# Fitting a minibinder to the basic face of a KOW domain-containing protein

This site on a KOW domain-containing protein posed a mixed chemical problem. Flexible lysines and arginines surrounded a patch of aromatic and aliphatic side chains and an exposed strand edge, so a binder had to accommodate positive charge, nonpolar surface and backbone hydrogen-bonding groups together.

Target sequence: MANNLVTKAVELIYQMEGTQLQEVIEAVQLKRQYLAKQAIKKFVVGDMVQFTSKRTGGKVNATVEKVNRKYVIVSTHIGGEKWRVPASMLVHLKEVA

Starting minibinder: SLEFIDEMRDYFIRIIRKMRERGIPLDVLDDEELKEYFDEVVDLDDNPENDEKFVLSEKEWREMRNAFLIVLKQYLKEELQ

Backbone model:
């Protein structure tokens, strides 16, 4: 059932005209805003997290220093470097005691 | 670099337009004030398609702000014409 949602949505979109398409675009934007707000709630100062550096392509372990509206400021465990990372790009290190 | 500025130009123009929509007086603020508003407006940007581009170190963020100012000054010059 969940794997059919995109197909059904695409079928409906193909039946729409310009004003209806604009309303869908706005709904998608609102949903994205809601999801970003939910994602940021998962993180608090002191959490141990991981992200991927595009510069190195490697996994980077860090500690959350500050939680903003959309971005999290983290300090890397190796090197102490500060990074601004969108909440959607962070995962918790559950195995770090 | 000029290549980084070109890659980010469309995004920076979108941020400039959002700043104007918010009533920020772009032509009277100094560079440091513009950088502060840039940080605020980028933080409010809800477009997840750009999330991977914004996994950035503090150094890279400073470079982005400087590139933004270059694009802003070009935008304001063109708007006056």
């Amino acid at each position: 059932m969940a794997n059919n949602l995109v197909t059904k949505a695409v079928e409906l979109i193909y039946q729409m005209e310009g004003t209806q398409l604009q309303e869908v675009i706005e709904a998608v934007q609102l949903k994205r805003q809601y999801l970003a707000k939910q994602a940021i709630k998962k993180f608090v100062v002191g959490d141990m997290v991981q992200f991927t550096s595009k510069r190195t392509g490697g996994k980077v372990n860090a500690t959350v220093e500050k939680v903003n509206r959309k971005y999290v400021i983290v300090s890397t465990h190796i090197g102490g470097e500060k990074w601004r990372v969108p909440a959607s790009m962070l995962v918790h290190l559950k195995e770090v005691a | 670099s000029l290549e980084f500025i070109d890659e980010m130009r469309d995004y920076f123009i979108r941020i400039i337009r959002k700043m104007r929509e918010r009533g920020i007086p772009l032509d009277v603020l100094d560079d440091e004030e513009l950088k502060e508003y840039f940080d605020e407006v980028v933080d409010l940007d809800d477009n997840p398609e750009n999330d991977e581009k914004f996994v950035l170190s503090e150094k890279e963020w400073r470079e982005m702000r400087n590139a933004f100012l270059i694009v802003l000054k070009q935008y304001l010059k063109e708007e006056l014409q």

The 81-residue binder presented its second helix, a long loop and the start of its third helix to the target. All structures were modelled, and every verdict on binding is a prediction from those models, not a measurement. Each candidate carried replacements in the binder and was compared with the incumbent, the best design up to that point.

## The long loop and the nonpolar patch

The first candidate was V55E. The binder's Val55 lay in the loop, against the target's Phe51, Trp83, Val85 and Met89. The replacement was predicted to be neutral, and the starting design remained the incumbent. Glutamate gave up Met89 but kept the other three, adding hydrogen bonds to the target's Ser53, Lys54 and Arg55. These may have offset the lost contacts, which included the hydrogen bond from the binder's Asp51 to the target's Ser88.

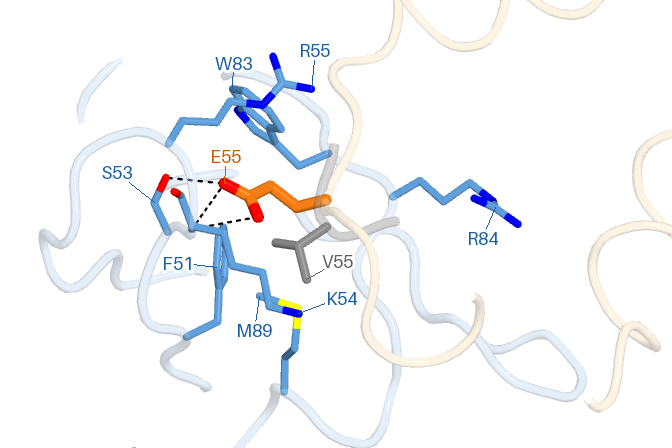
V55E, with the old side chain gray, the new one orange and target residues, including Phe51, Ser53, Trp83 and Met89, blue. Here and below, any dashes link polar atoms that lie close in one sampled model; the text follows the consensus of the predictions, so the two can differ.

Next came N47K, E49F and F54Y together. In the binder's loop, Asn47 grazed the target's Arg32 and Lys70, Glu49 had no consistent partner, and Phe54 brushed the target's Tyr71, Arg84 and Pro86. This candidate came out behind in the prediction and could not be placed reliably. Lysine beside two basic residues was a plausible liability, but the three effects could not be separated.

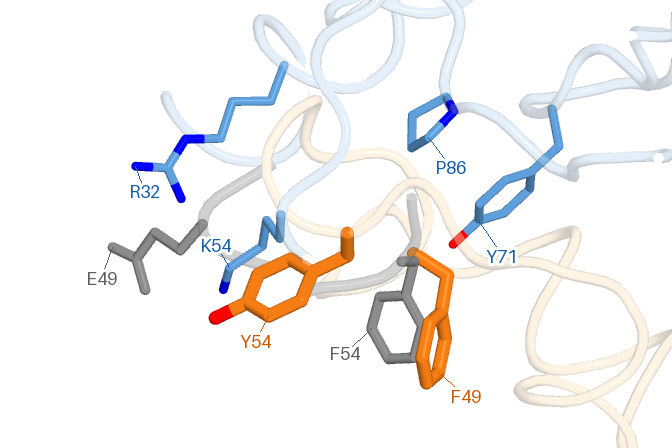
E49F and F54Y overlaid on the earlier pose, with target Arg32, Lys54, Tyr71 and Pro86.

Another candidate combined D45R, K53G and F54L. The binder's Asp45 made a backbone hydrogen bond to the target's Lys70, Lys53 skimmed the target's Lys54, and Phe54 had the light contacts just described. The set was expected to hurt, and its binding geometry was uncertain. Charge reversal near Lys70 or a loop loosened by glycine might have contributed.

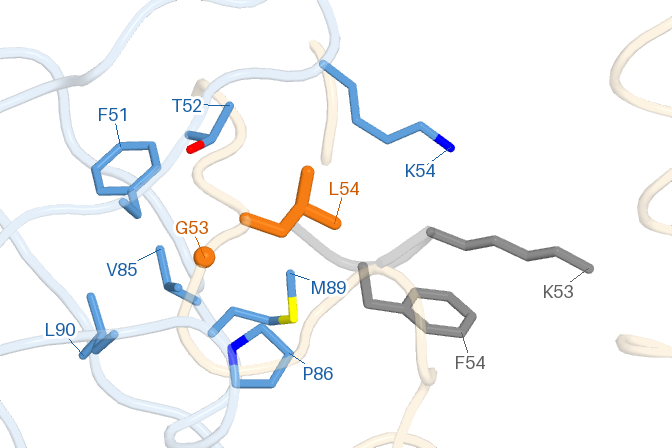
F54L and K53G overlaid on the earlier pose, with target Lys54, Val85, Pro86 and Met89.

## The strand edge and its flanks

W61Q replaced a tryptophan in the third helix that rested against the target's Arg84. It was predicted to be deleterious, with no dependable placement of the binder. An indole offers arginine a broad, electron-rich face, which glutamine probably could not substitute for.

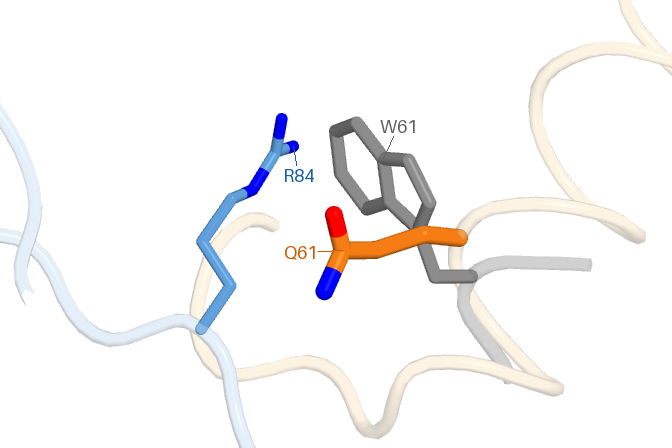
W61Q beside the target's Arg84.

L56D altered the loop residue whose backbone paired with that of the target's Arg84. The prediction put it behind the incumbent, and the complex was poorly defined. Aspartate has the same main-chain groups, but its short, polar side chain may have disfavored the extended conformation needed for pairing.

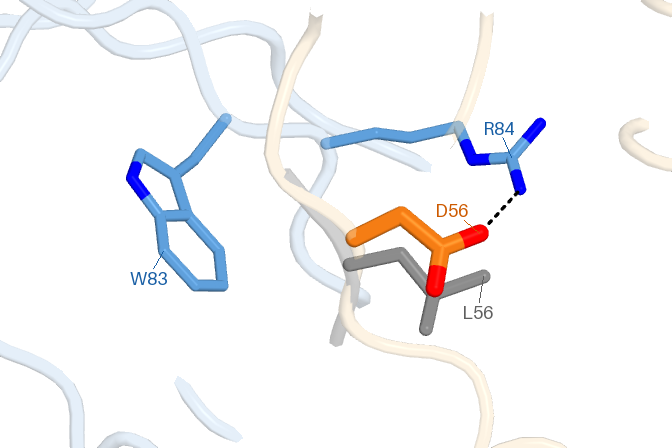
L56D with the target's Trp83 and Arg84.

N47D put an acid where asparagine had only glancing contact with the target's Arg32 and Lys70. No appreciable change in binding was expected, and the incumbent stayed. The aspartate remained just as peripheral, apparently too loosely engaged to profit from its charge.

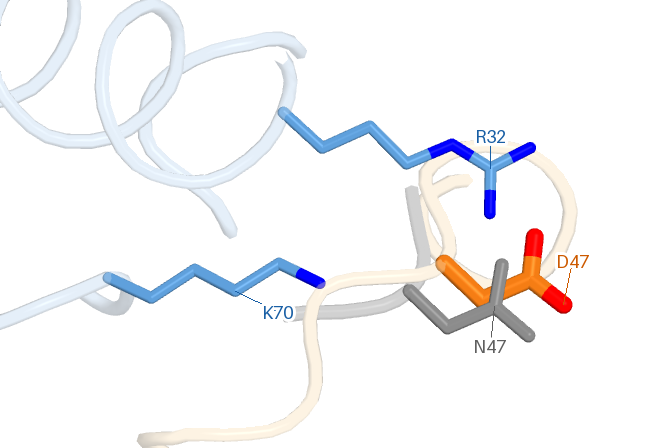
N47D near the target's Arg32 and Lys70.

In the second helix, D39P replaced an aspartate that formed a salt bridge with the target's Arg84. This was expected to hurt, and the model offered no trustworthy arrangement. Besides removing the charge, proline lacks an amide hydrogen and probably disturbed the helix.

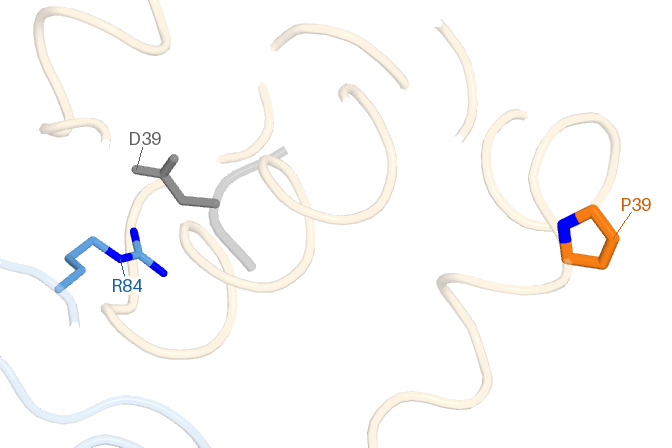
D39P overlaid on the earlier pose, with the target's Arg84.

D45A, L56M and S57K followed as a set. The binder's Asp45 and Leu56 made backbone hydrogen bonds to the target's Lys70 and Arg84, respectively, while Ser57 lay against the target's Trp83. The combination was predicted to be neutral and was not kept. Met56 preserved the pairing, and Lys57 stayed against Trp83 while adding a salt bridge to the target's Glu81. However, Ala45 had no steady contact and the binder's Asp39 lost its salt bridge, so gains and losses may have cancelled.

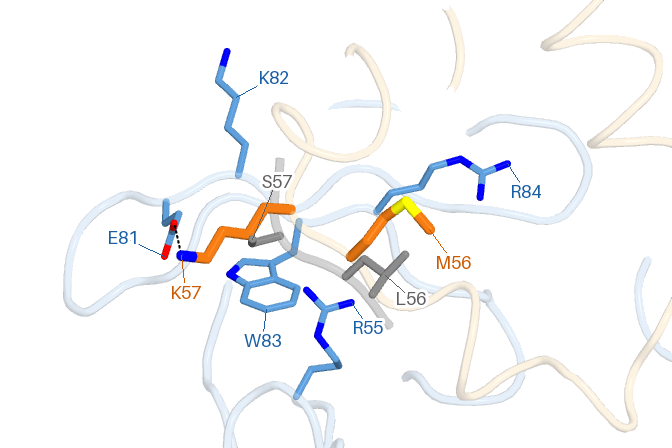
S57K and L56M with the target's Glu81, Trp83 and Arg84.

E60R reversed a charge in the third helix, where glutamate only brushed the target's Trp83. It came out behind in the prediction, without a well-defined complex. That faint contact explained little, though repulsion from the target's nearby Arg55 was a reasonable inference.

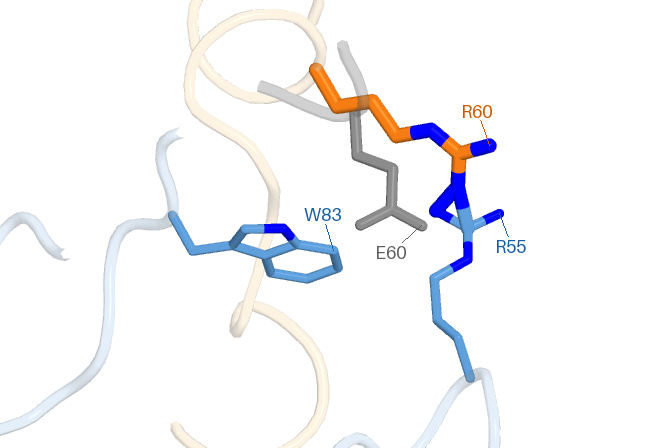
E60R with the target's Arg55 and Trp83.

## The loop near Tyr71 and Met89 of the target

F54L was then tried alone, replacing the phenylalanine that sat loosely near the target's Tyr71, Arg84 and Pro86. It was predicted to be strongly beneficial and became the incumbent. Leucine settled against Tyr71 and Pro86. The binder's Asp43 and Leu44 also gained hydrogen bonds to the target's Lys70 and Arg69, respectively, and its Asp46 reached the target's Ala36. The smaller side chain probably let the whole segment seat more closely. Its earlier poor showing thus pointed to D45R, K53G or the combination.

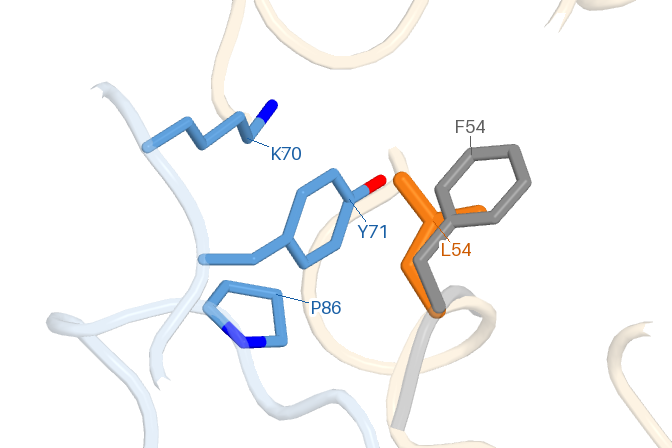
F54L with the target's Lys70, Tyr71 and Pro86.

On this background came E49K, E52R and L56I. The binder's Glu49 still lacked a partner, Glu52 leaned on the target's Met89, and Leu56 paired with the target's Arg84. The candidate fell far behind in the prediction and had no reliable binding mode. Two charge reversals facing a basic surface could have been responsible, as could a new branch beside the paired backbone.

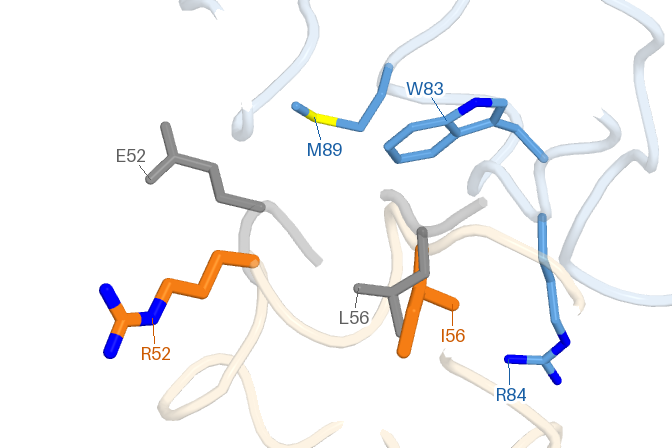
L56I and E52R with the target's Trp83, Arg84 and Met89.

The next set was V42A, E52S and K53L. The binder's Val42, in the second helix, contacted the target's Tyr71, while Glu52 touched the target's Met89 and Lys53 grazed its Lys54. These replacements were expected to help, and all three were carried forward in a new incumbent. Each new residue made only faint contact, and the binder's Leu54 lost its hold on Tyr71, but Asp45 gained a salt bridge to the target's Lys70. Trimming side chains and removing a lysine may have eased the approach, although no single replacement could be credited.

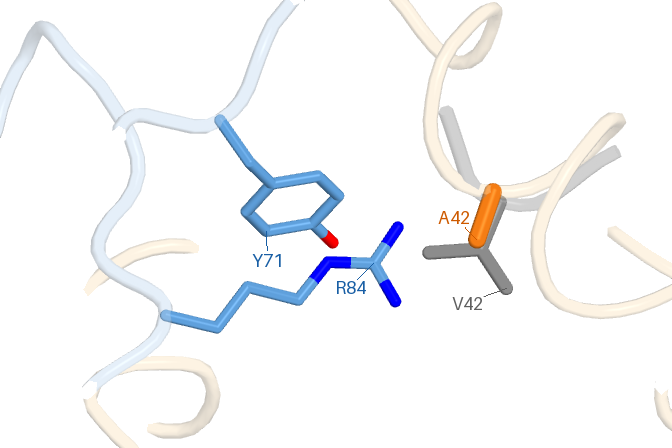
V42A with the target's Tyr71 and Arg84.

## The flanking helices and the acidic residues

D39A, S57I and E58Y were introduced together. The binder's Asp39 now made a backbone hydrogen bond to the target's Arg84, Ser57 touched the target's Trp83, and Glu58 lay along the target's Lys82, paired backbone to backbone. The set was predicted to be strongly deleterious, leaving the binder's position unresolved. It removed two acids and added bulk at the strand edge, either of which might have mattered.

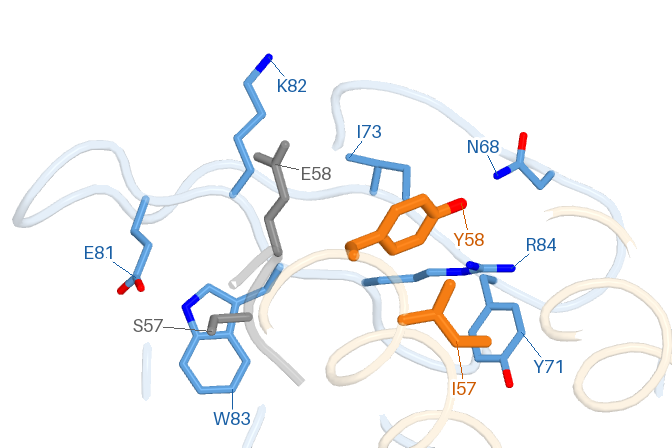
E58Y and S57I overlaid on the earlier pose, with target Glu81, Lys82, Trp83 and Arg84.

L44M, N47D and E60D made up the next candidate. The binder's Leu44 contacted the target's Arg69, Asn47 now lay against the target's Arg32 with a backbone hydrogen bond to its Lys70, and Glu60 formed a salt bridge with its Arg55. The prediction came out about level, so the incumbent stood. Met44 and Asp60 kept those interactions, while Asp47 added a salt bridge to Arg32. That exposed ion pair may have barely repaid the cost of displacing water.

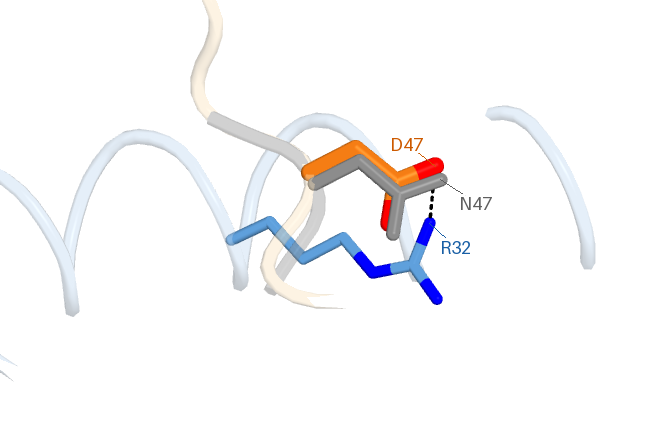
N47D beside the target's Arg32.

D39E lengthened the acid at the position with a backbone hydrogen bond to the target's Arg84. It was expected to hurt. Glutamate found no steady partner, and the binder's Asp43 traded hydrogen bonds to the backbone of the target's Arg69 and Lys70 for other contacts with Arg69, including a salt bridge. Local geometry therefore seemed to matter beyond charge.

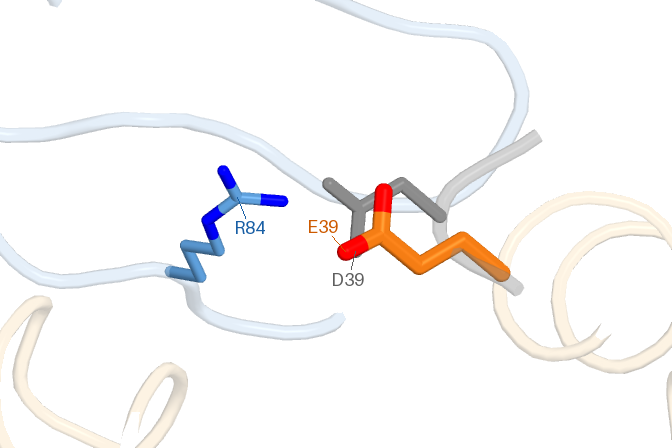
D39E with the target's Arg84.

## The center of the loop and its approach from the second helix

L56I was tested singly at the residue paired with the target's Arg84. It came out far behind in the prediction, with no credible docking. Isoleucine usually suits strands, but here its branch next to the backbone may have crowded the fit. With methionine tolerated in a set and aspartate disfavored, the position seemed to want a nonpolar side chain unbranched at its base.

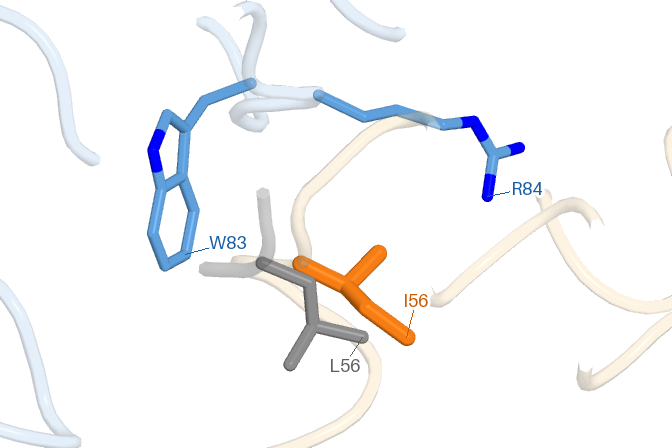
L56I with the target's Trp83 and Arg84.

D51E extended an aspartate that formed a salt bridge with the target's Lys70, hydrogen-bonded to its Ser88 and nestled against its Pro86 and Met89. A large loss of binding was predicted, and the modelled complex became unreliable. One extra methylene probably kept the carboxylate from serving both polar partners in so confined a space.

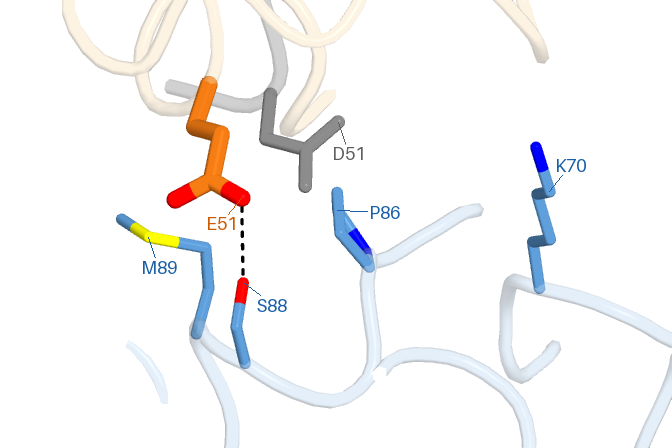
D51E among the target's Lys70, Pro86, Ser88 and Met89.

D45E altered the residue that held the target's Lys70 through both a backbone hydrogen bond and a salt bridge. It too was expected to hurt badly, and no clear placement emerged. Alanine had been tolerated in a set on the starting design, so the longer acid may have disrupted the loop in its newer arrangement; contacts alone did not settle this.

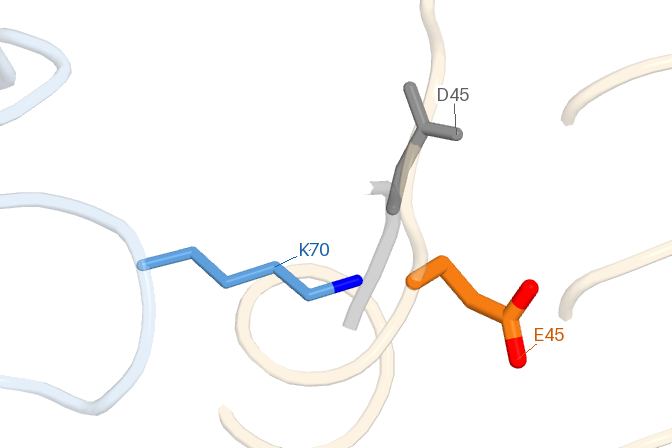
D45E beside the target's Lys70.

Another candidate joined D39I, N47D and E60K. The binder's Asp39 engaged the target's Arg84, Asn47 its Arg32 and Lys70, and Glu60 its Arg55. The set was predicted to be highly deleterious, and its orientation was indeterminate. Since N47D had been tolerated twice, suspicion fell on the other two replacements, both at positions already sensitive to change.

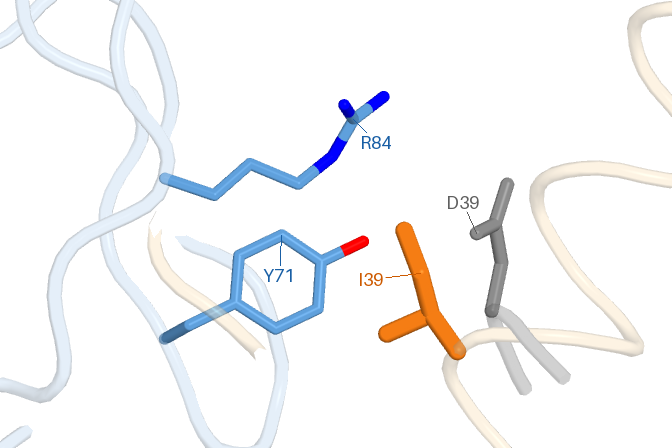
D39I with the target's Tyr71 and Arg84.

## What this target wants

The best design carried V42A, E52S, K53L and F54L. It came out far ahead of the start in the prediction, with a confidently modelled interface.

Final sequence: SLEFIDEMRDYFIRIIRKMRERGIPLDVLDDEELKEYFDEVADLDDNPENDSLLVLSEKEWREMRNAFLIVLKQYLKEELQ

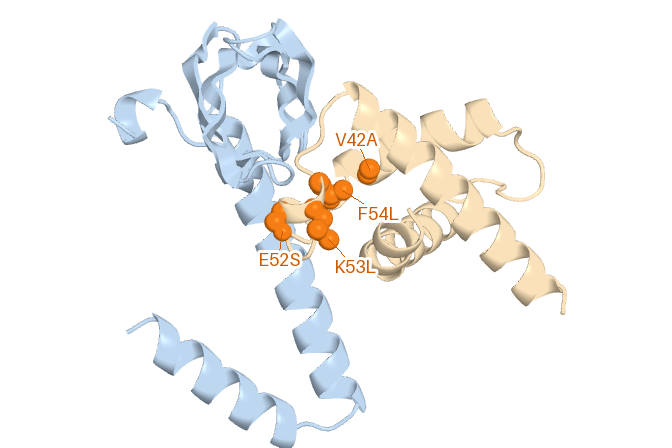
The final complex, with the target pale blue, the binder pale orange and side chains that differ from the start as orange spheres.

The predictions favored a binder that paired its backbone at positions 56 and 58 with the target's Arg84 and Lys82, with leucine at 56 and tryptophan at 61 covering Arg84. Leucine at 54 gave the clearest gain. Val55 covered the target's nonpolar patch, although glutamate was tolerated there, and small residues at 42 and 52 were favored together with leucine at 53.

Around the target's basic residues, the predictions favored short aspartates at binder positions 39, 45 and 51 and an acid at 60, while Asp43 anchored the backbone of the target's Arg69 to Tyr71. They argued against lengthening those first three to glutamate, against proline at 39, isoleucine or aspartate at 56, and positive charge at 60. Extra salt bridges did not reliably improve predicted binding; close fit appeared to count as much as complementary charge.